The starting design is a nanobody that sits against the strands and loops of a MoaD/ThiS family protein from a Deltaproteobacteria bacterium, using all three CDRs and part of its framework. Every structure and outcome here is a computational prediction, with nothing measured in the laboratory.

Target: MRLRVHLFASLAKYSPSGEEKFELEIGPEMTVADLLAKLRVPPDAEIRVLVNGRHADAVARLAGGDEVFIFPPAAGG

Starting design: QVQLVESGGGLVRTGGSLRLSCAASGSISSDALFKWYRQAPGLQREWIATIVDERLIPYASSVEGRFTGSRENEETVYLYLNNLEPEDTAVYYCEVEDYRRGRDYWGQGTQVTVSS

Predicted structure:
Amino acid sequence: MRLRVHLFASLAKYSPSGEEKFELEIGPEMTVADLLAKLRVPPDAEIRVLVNGRHADAVARLAGGDEVFIFPPAAGG
Amino acid sequence: QVQLVESGGGLVRTGGSLRLSCAASGSISSDALFKWYRQAPGLQREWIATIVDERLIPYASSVEGRFTGSRENEETVYLYLNNLEPEDTAVYYCEVEDYRRGRDYWGQGTQVTVSS
């Protein structure tokens, strides 16, 4: 199963393809934390994640076809 | 108690444009997420955009490049619908996700109808 992943701003450096938008193959039971580890995003990085437009924490489970957006904290929030 | 009111829907021809508005009243967290969804008859509700802040607005791939979100202030957001096609016909909903409080708020929806 595949995810669509969008890395915003400075996080684009963690892209495996060099592109801000890419697809990634997932296994069963993959979580947001597992995805971040696979992308080599530091565990202490300040980031926010949306899955299909909804706020997601590290334990949220991912499914095939999910659109995942990863971005730094925005100014003001 | 939070209330959301959508407006700006209507009938347009293919290729036309509309601006939808969502105005919130009541107490929401400053980091709550304003979101746009739509639902066509007989289909599942579809996420369109999440307005994180003025400069950071994730879009669903199905509408990227055609729809643009924006934020006027902490209580009001817009969705600009461009190059509309009959497949965009749906009720468009505003949602506020106040994830710090564990609350979701929904508006009544505004109908968009795109004629060929």

Numbering is sequential along each chain and follows no antibody scheme. Binder W47, T50, V52, L56 and P58 cover a hydrophobic patch formed by target F8, L50, F69 and F71. In CDR3, E95, E97 and D104 form salt bridges with target R54, while binder L33, E97 and Y99 lie against target H55. From the framework, S61 hydrogen-bonds to target E67 and E64 pairs with target K21. Each mutant alters the working design, meaning the best binder so far.

K35Q removes a CDR1 positive charge that sits close to target R54. It is predicted to be tolerated, and the working design stays as it is. The glutamine only grazes target G53 and R54, and binder Y37 gains a hydrogen bond to R54. Relieving the repulsion seems to be worth little.

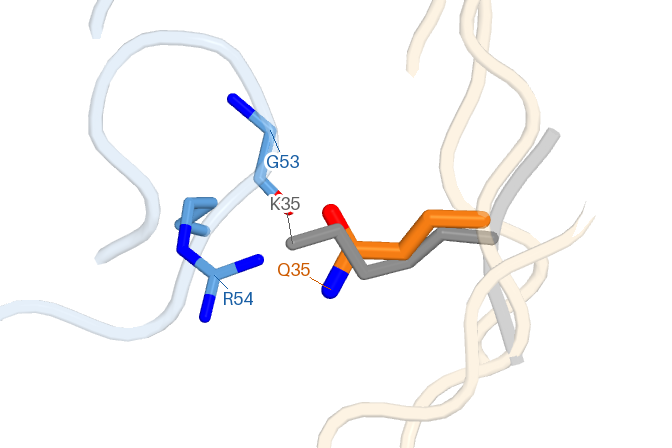
K35Q beside target G53 and R54, with the old side chain gray, the new one orange and target residues blue. Here and below, any dashes link polar atoms that lie close in one sampled model; the text goes by what most predictions agree on, which may be fewer bonds.

V52L/L56I changes two CDR2 residues that both touch target F71, with L56 also reaching target F8. The prediction is neutral, and the pair is not kept. Both replacements make the same contacts, suggesting that these rings accept some variation in aliphatic shape.

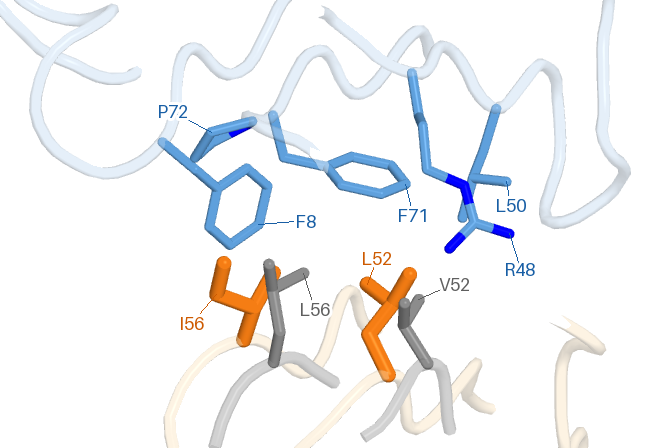
V52L and L56I with target F8, R48, L50, F71 and P72.

P58M replaces the CDR2 proline resting on target F8, L50 and F69. This mutation is predicted to be damaging. Methionine keeps those partners and adds target F71, but binder L33 and E97 lose their packing against target H55. The longer, more flexible residue may shift how the whole binder sits.

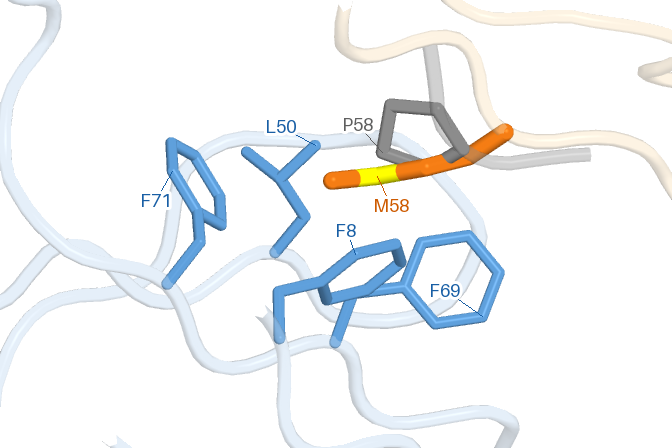
P58M among target F8, L50, F69 and F71.

K35N returns to the lysine near target R54, and the predicted effect is damaging. Asparagine hydrogen-bonds to the backbone of target G53, while binder P58 loses contact with target L50. Since glutamine removes the same charge harmlessly, the shorter side chain's geometry is the likelier problem.

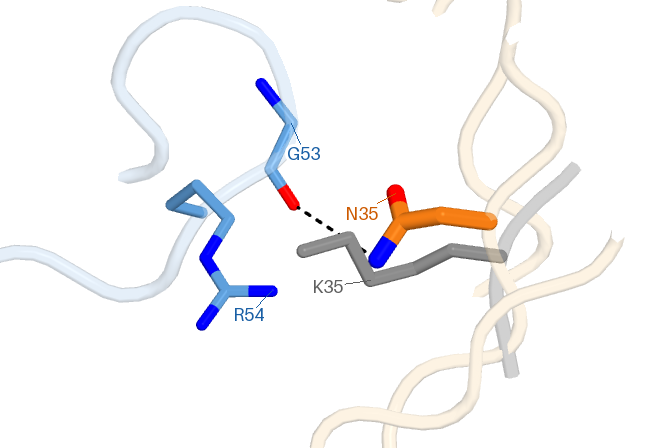
K35N next to target G53 and R54.

D104N neutralizes a CDR3 aspartate that pairs with target R54. It is computed to be damaging. The amide hardly reaches the arginine, and packing is lost between binder L56, P58 and E97 and target F71, F8 and R54, respectively. With size nearly unchanged, the missing charge is the probable cause.

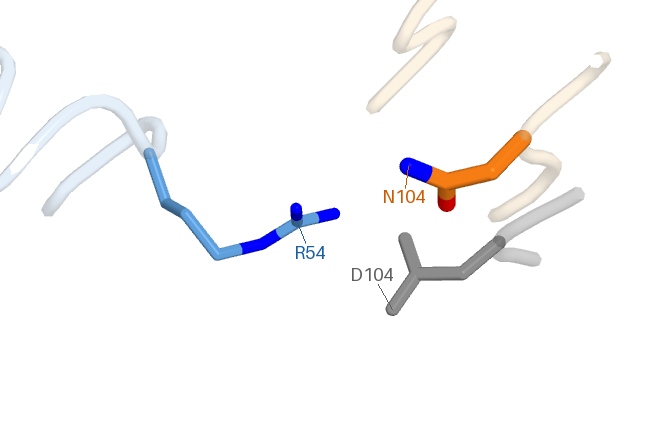
D104N and target R54.

E54K/Y99W reverses a CDR2 charge that has no stable target contact and enlarges the CDR3 ring lying on target H55. Predicted to be advantageous, this mutant becomes the working design. W99 lies against both target R48 and H55, K54 makes no lasting contact, and binder E97 gives up its packing on H55. The broad indole plausibly suits the flat arginine and histidine groups, though neither mutation is tested alone.

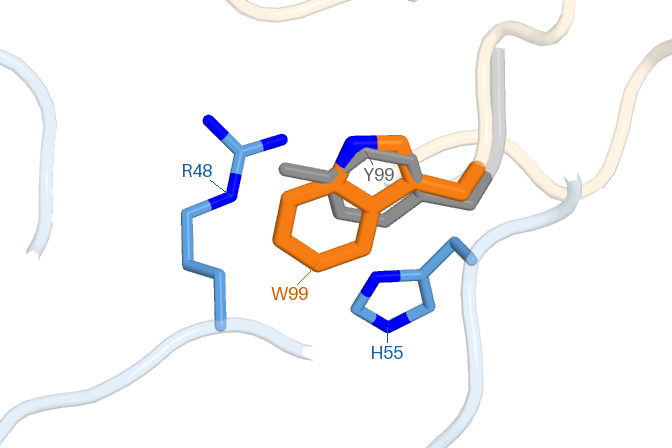
Y99W with target R48 and H55.

D53N/E97L removes two acids. Binder D53 has no steady partner in the working design, whereas E97 lies along target R54, forms a salt bridge with it and hydrogen-bonds to the backbone of target H55. The pair is predicted to be severely damaging. No reliable pose emerges, so the reason can only be inferred: leucine can make neither of the glutamate's polar interactions.

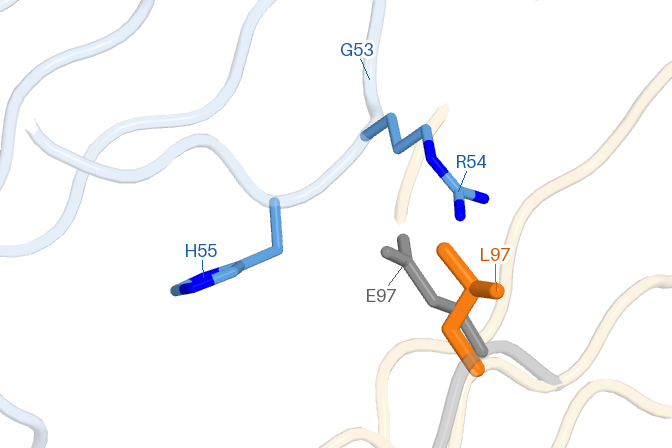
E97L, laid onto the earlier design's pose, near target G53, R54 and H55.

L33T/E97N shortens the same glutamate to an amide and changes the CDR1 leucine that touches target H55. Again the predicted damage is large, and the binder cannot be placed with confidence. Asparagine lacks glutamate's charge and reach, and threonine offers less nonpolar surface than leucine, so either could contribute.

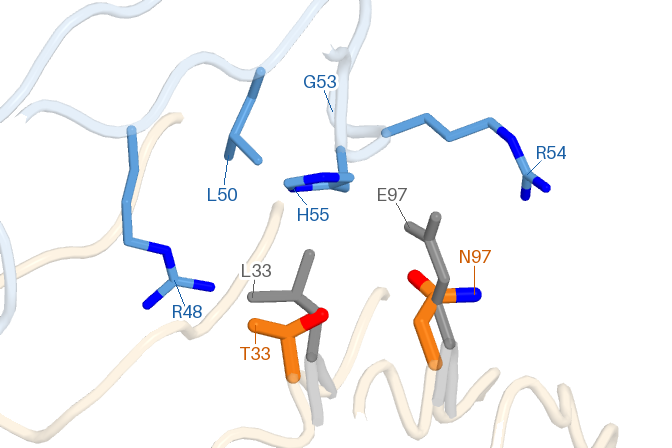
L33T and E97N, laid onto the earlier design's pose, with target R48, L50, G53, R54 and H55.

R55D/L56I reverses the charge of a CDR2 arginine with no regular target contact and reshapes the leucine on target F8 and F71. The combination is predicted to be advantageous and is carried forward. I56 touches the same rings and D55 finds no steady partner, so the contacts do not explain the gain.

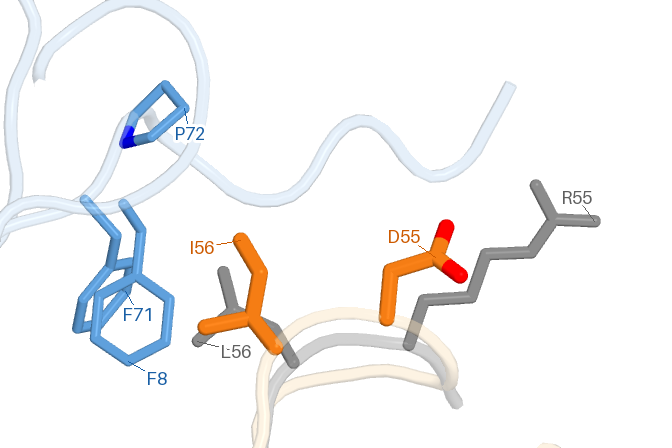
R55D and L56I with target F8, F71 and P72.

D53E/E97N lengthens an aspartate that now brushes target A74 and again replaces the glutamate holding target R54 and H55. The mutant is predicted to be strongly damaging, and its pose is too uncertain to read. The loss of E97, shared with both earlier mutants that could not be placed, is the likely cause.

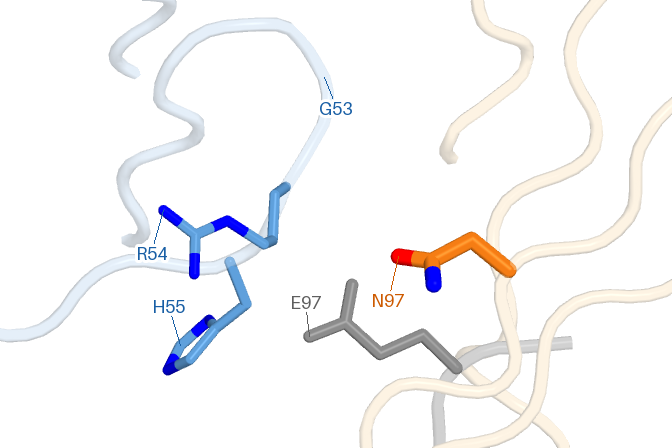
E97N beside target G53, R54 and H55.

D31S/D53Y alters a CDR1 residue whose backbone hydrogen-bonds to target R48, along with the aspartate at the edge of target A74. This is predicted to be damaging. Y53 hydrogen-bonds to target R48 and the A74 backbone and lies against target F71, P73 and A74. However, S31 only skims R48, and binder W99 no longer rests on it. The new contacts may come at the expense of more useful ones.

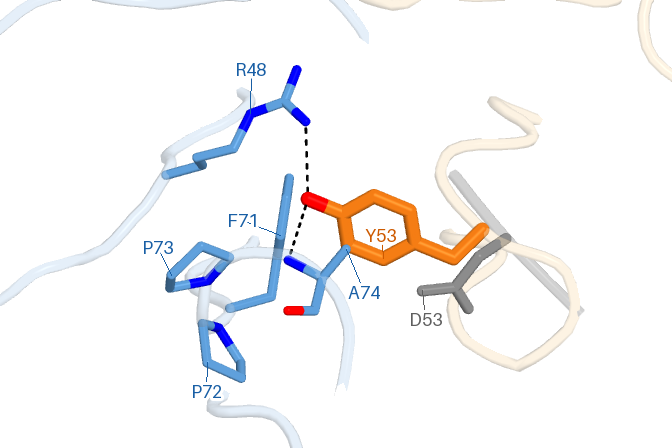
D53Y with target R48, F71, P72, P73 and A74.

G102D adds an acid at a CDR3 glycine that has no consistent contact with the target. The mutation is predicted to be tolerated but is not adopted. The aspartate finds no stable partner either, suggesting that negative charge in this loop helps only when well placed.

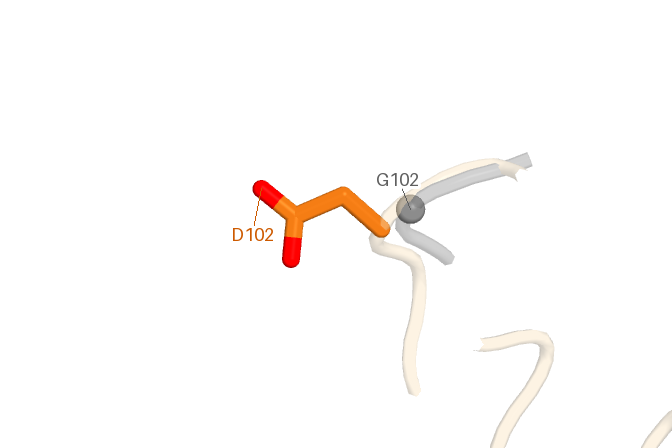
G102D, with no target residue close enough to be drawn.

I56L/W99E restores leucine over target F8 and F71 and puts an acid in place of the tryptophan on target R48 and H55. The prediction is one of heavy damage. L56 keeps both rings and adds target P72. E99 touches and hydrogen-bonds to target H55, but binder E97 loses its hold on target R54 and the H55 backbone. New contacts from binder L33 to target R48 and from binder K35 to the target G53 backbone do not compensate. Because earlier working designs carry L56, W99E is the stronger suspect.

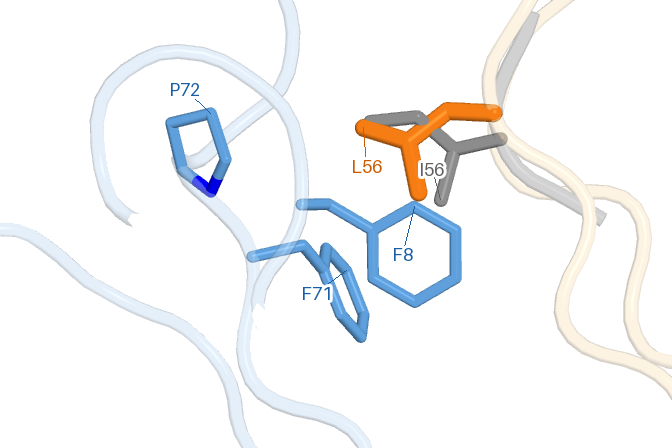
I56L against target F8, F71 and P72.

E97Q/W99H changes both the glutamate on target R54 and H55 and the tryptophan on target R48 and H55. It too is predicted to be severely damaging. Q97 scarcely reaches H55, and H99 has no steady contact. Binder L33 moves from target H55 to R48, binder K35 replaces T50 in bonding to the target G53 backbone, and binder I56 picks up target P72. CDR3 appears to lose its grip, letting the binder slide.

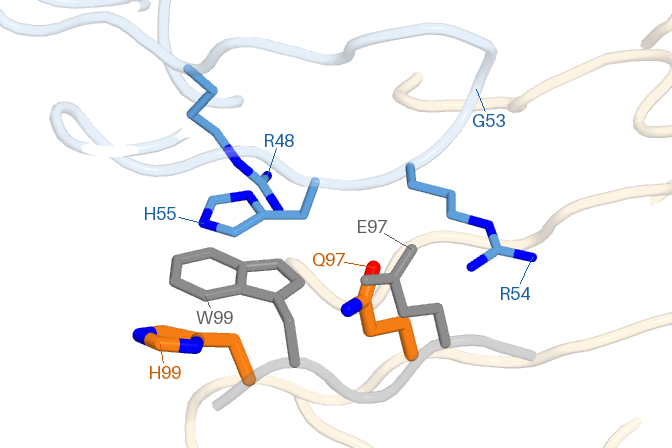
E97Q and W99H with target R48, G53, R54 and H55.

T50N/D104P replaces a CDR2 threonine that touches target L50 and hydrogen-bonds to the target G53 backbone, together with the aspartate paired with target R54. The predicted result is highly damaging, with no dependable pose. Proline cannot form the salt bridge and may distort CDR3, while asparagine may fit poorly against the leucine.

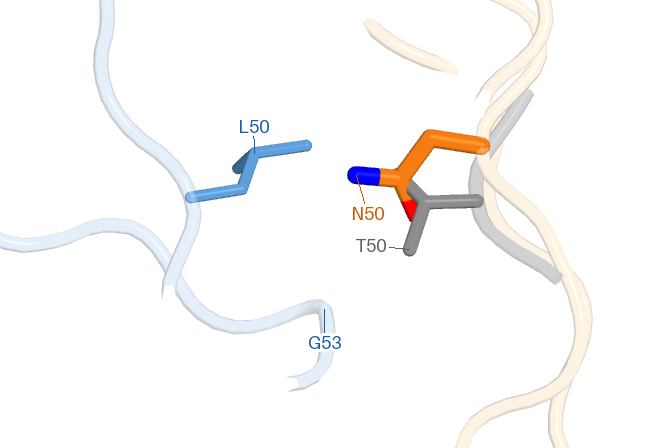
T50N near target L50 and G53.

E97V/W99E takes the acid away from its site on target R54 and H55 and introduces one where tryptophan covers target R48 and H55. Once more, the mutant is predicted to be very damaging. E99 forms a salt bridge with R48, but V97 has no lasting contact. Binder L33 leaves target H55, binder K35 moves away from target R54 and takes over T50's bond to target G53, and binder V52 and I56 reach target A74 and P72, respectively. A salt bridge to R48 apparently cannot replace what the original pair provides.

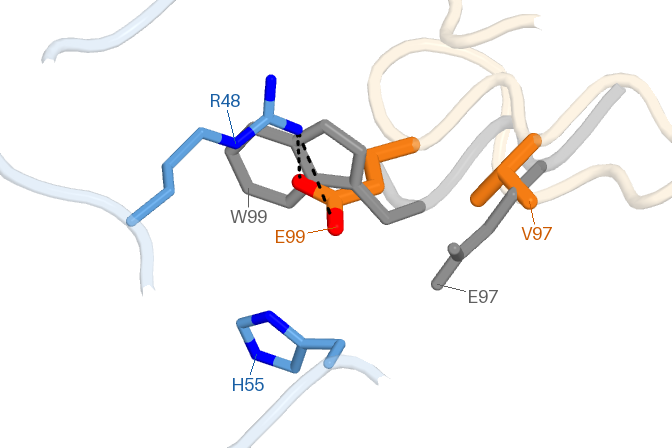
E97V and W99E with target R48 and H55, the old binder laid onto the new pose.

F34M changes a CDR1 residue that has no sustained contact with the target. It is predicted to be advantageous and joins the working design. Methionine has no such contact either, but its neighbor K35 gains a hydrogen bond to the target G53 backbone while binder T50 keeps its own. The effect is probably indirect, perhaps through packing within the nanobody.

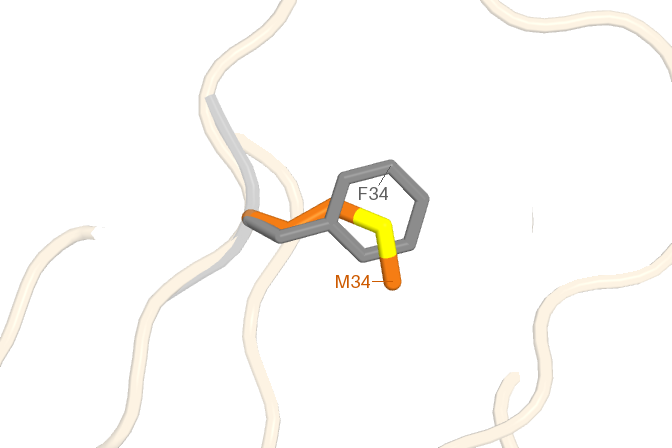
F34M, with no target residue near enough to be shown.

The best design overall carries F34M/E54K/R55D/L56I/Y99W. It is predicted to be far better than the starting design, and its interface is modelled with confidence.

Final design: QVQLVESGGGLVRTGGSLRLSCAASGSISSDALMKWYRQAPGLQREWIATIVDKDIIPYASSVEGRFTGSRENEETVYLYLNNLEPEDTAVYYCEVEDWRRGRDYWGQGTQVTVSS

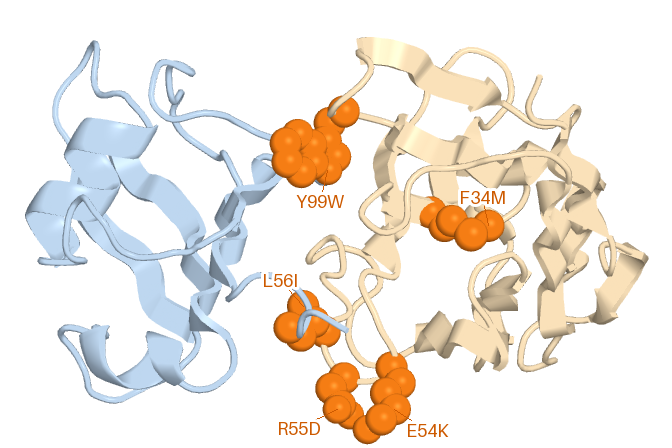
The final complex, with the target pale blue, the binder pale orange and the side chains that differ from the start as orange spheres.

The predictions favor a binder that surrounds target R54 with acids, at binder E95, E97 and D104. The case for D104 rests on a single mutation. Every mutant lacking E97 fares far worse, though each carries a second change, and E95 is untested. A large aromatic at binder 99 is favored for spanning target R48 and H55, with binder L33 alongside.

Over target F8, L50, F69 and F71, the predictions favor aliphatic side chains at binder 52 and 56, with some freedom of shape, and proline over methionine at 58. The best design also keeps binder K35 and T50 bonded to the target G53 backbone, methionine at 34, and the untested framework contacts of W47, S61 and E64. The changes to avoid are neutralizing the acids around target R54, putting asparagine at binder 35 or smaller polar residues at 99, and adding bulk in CDR2 that gains local contacts while loosening the hold on target R48 or H55.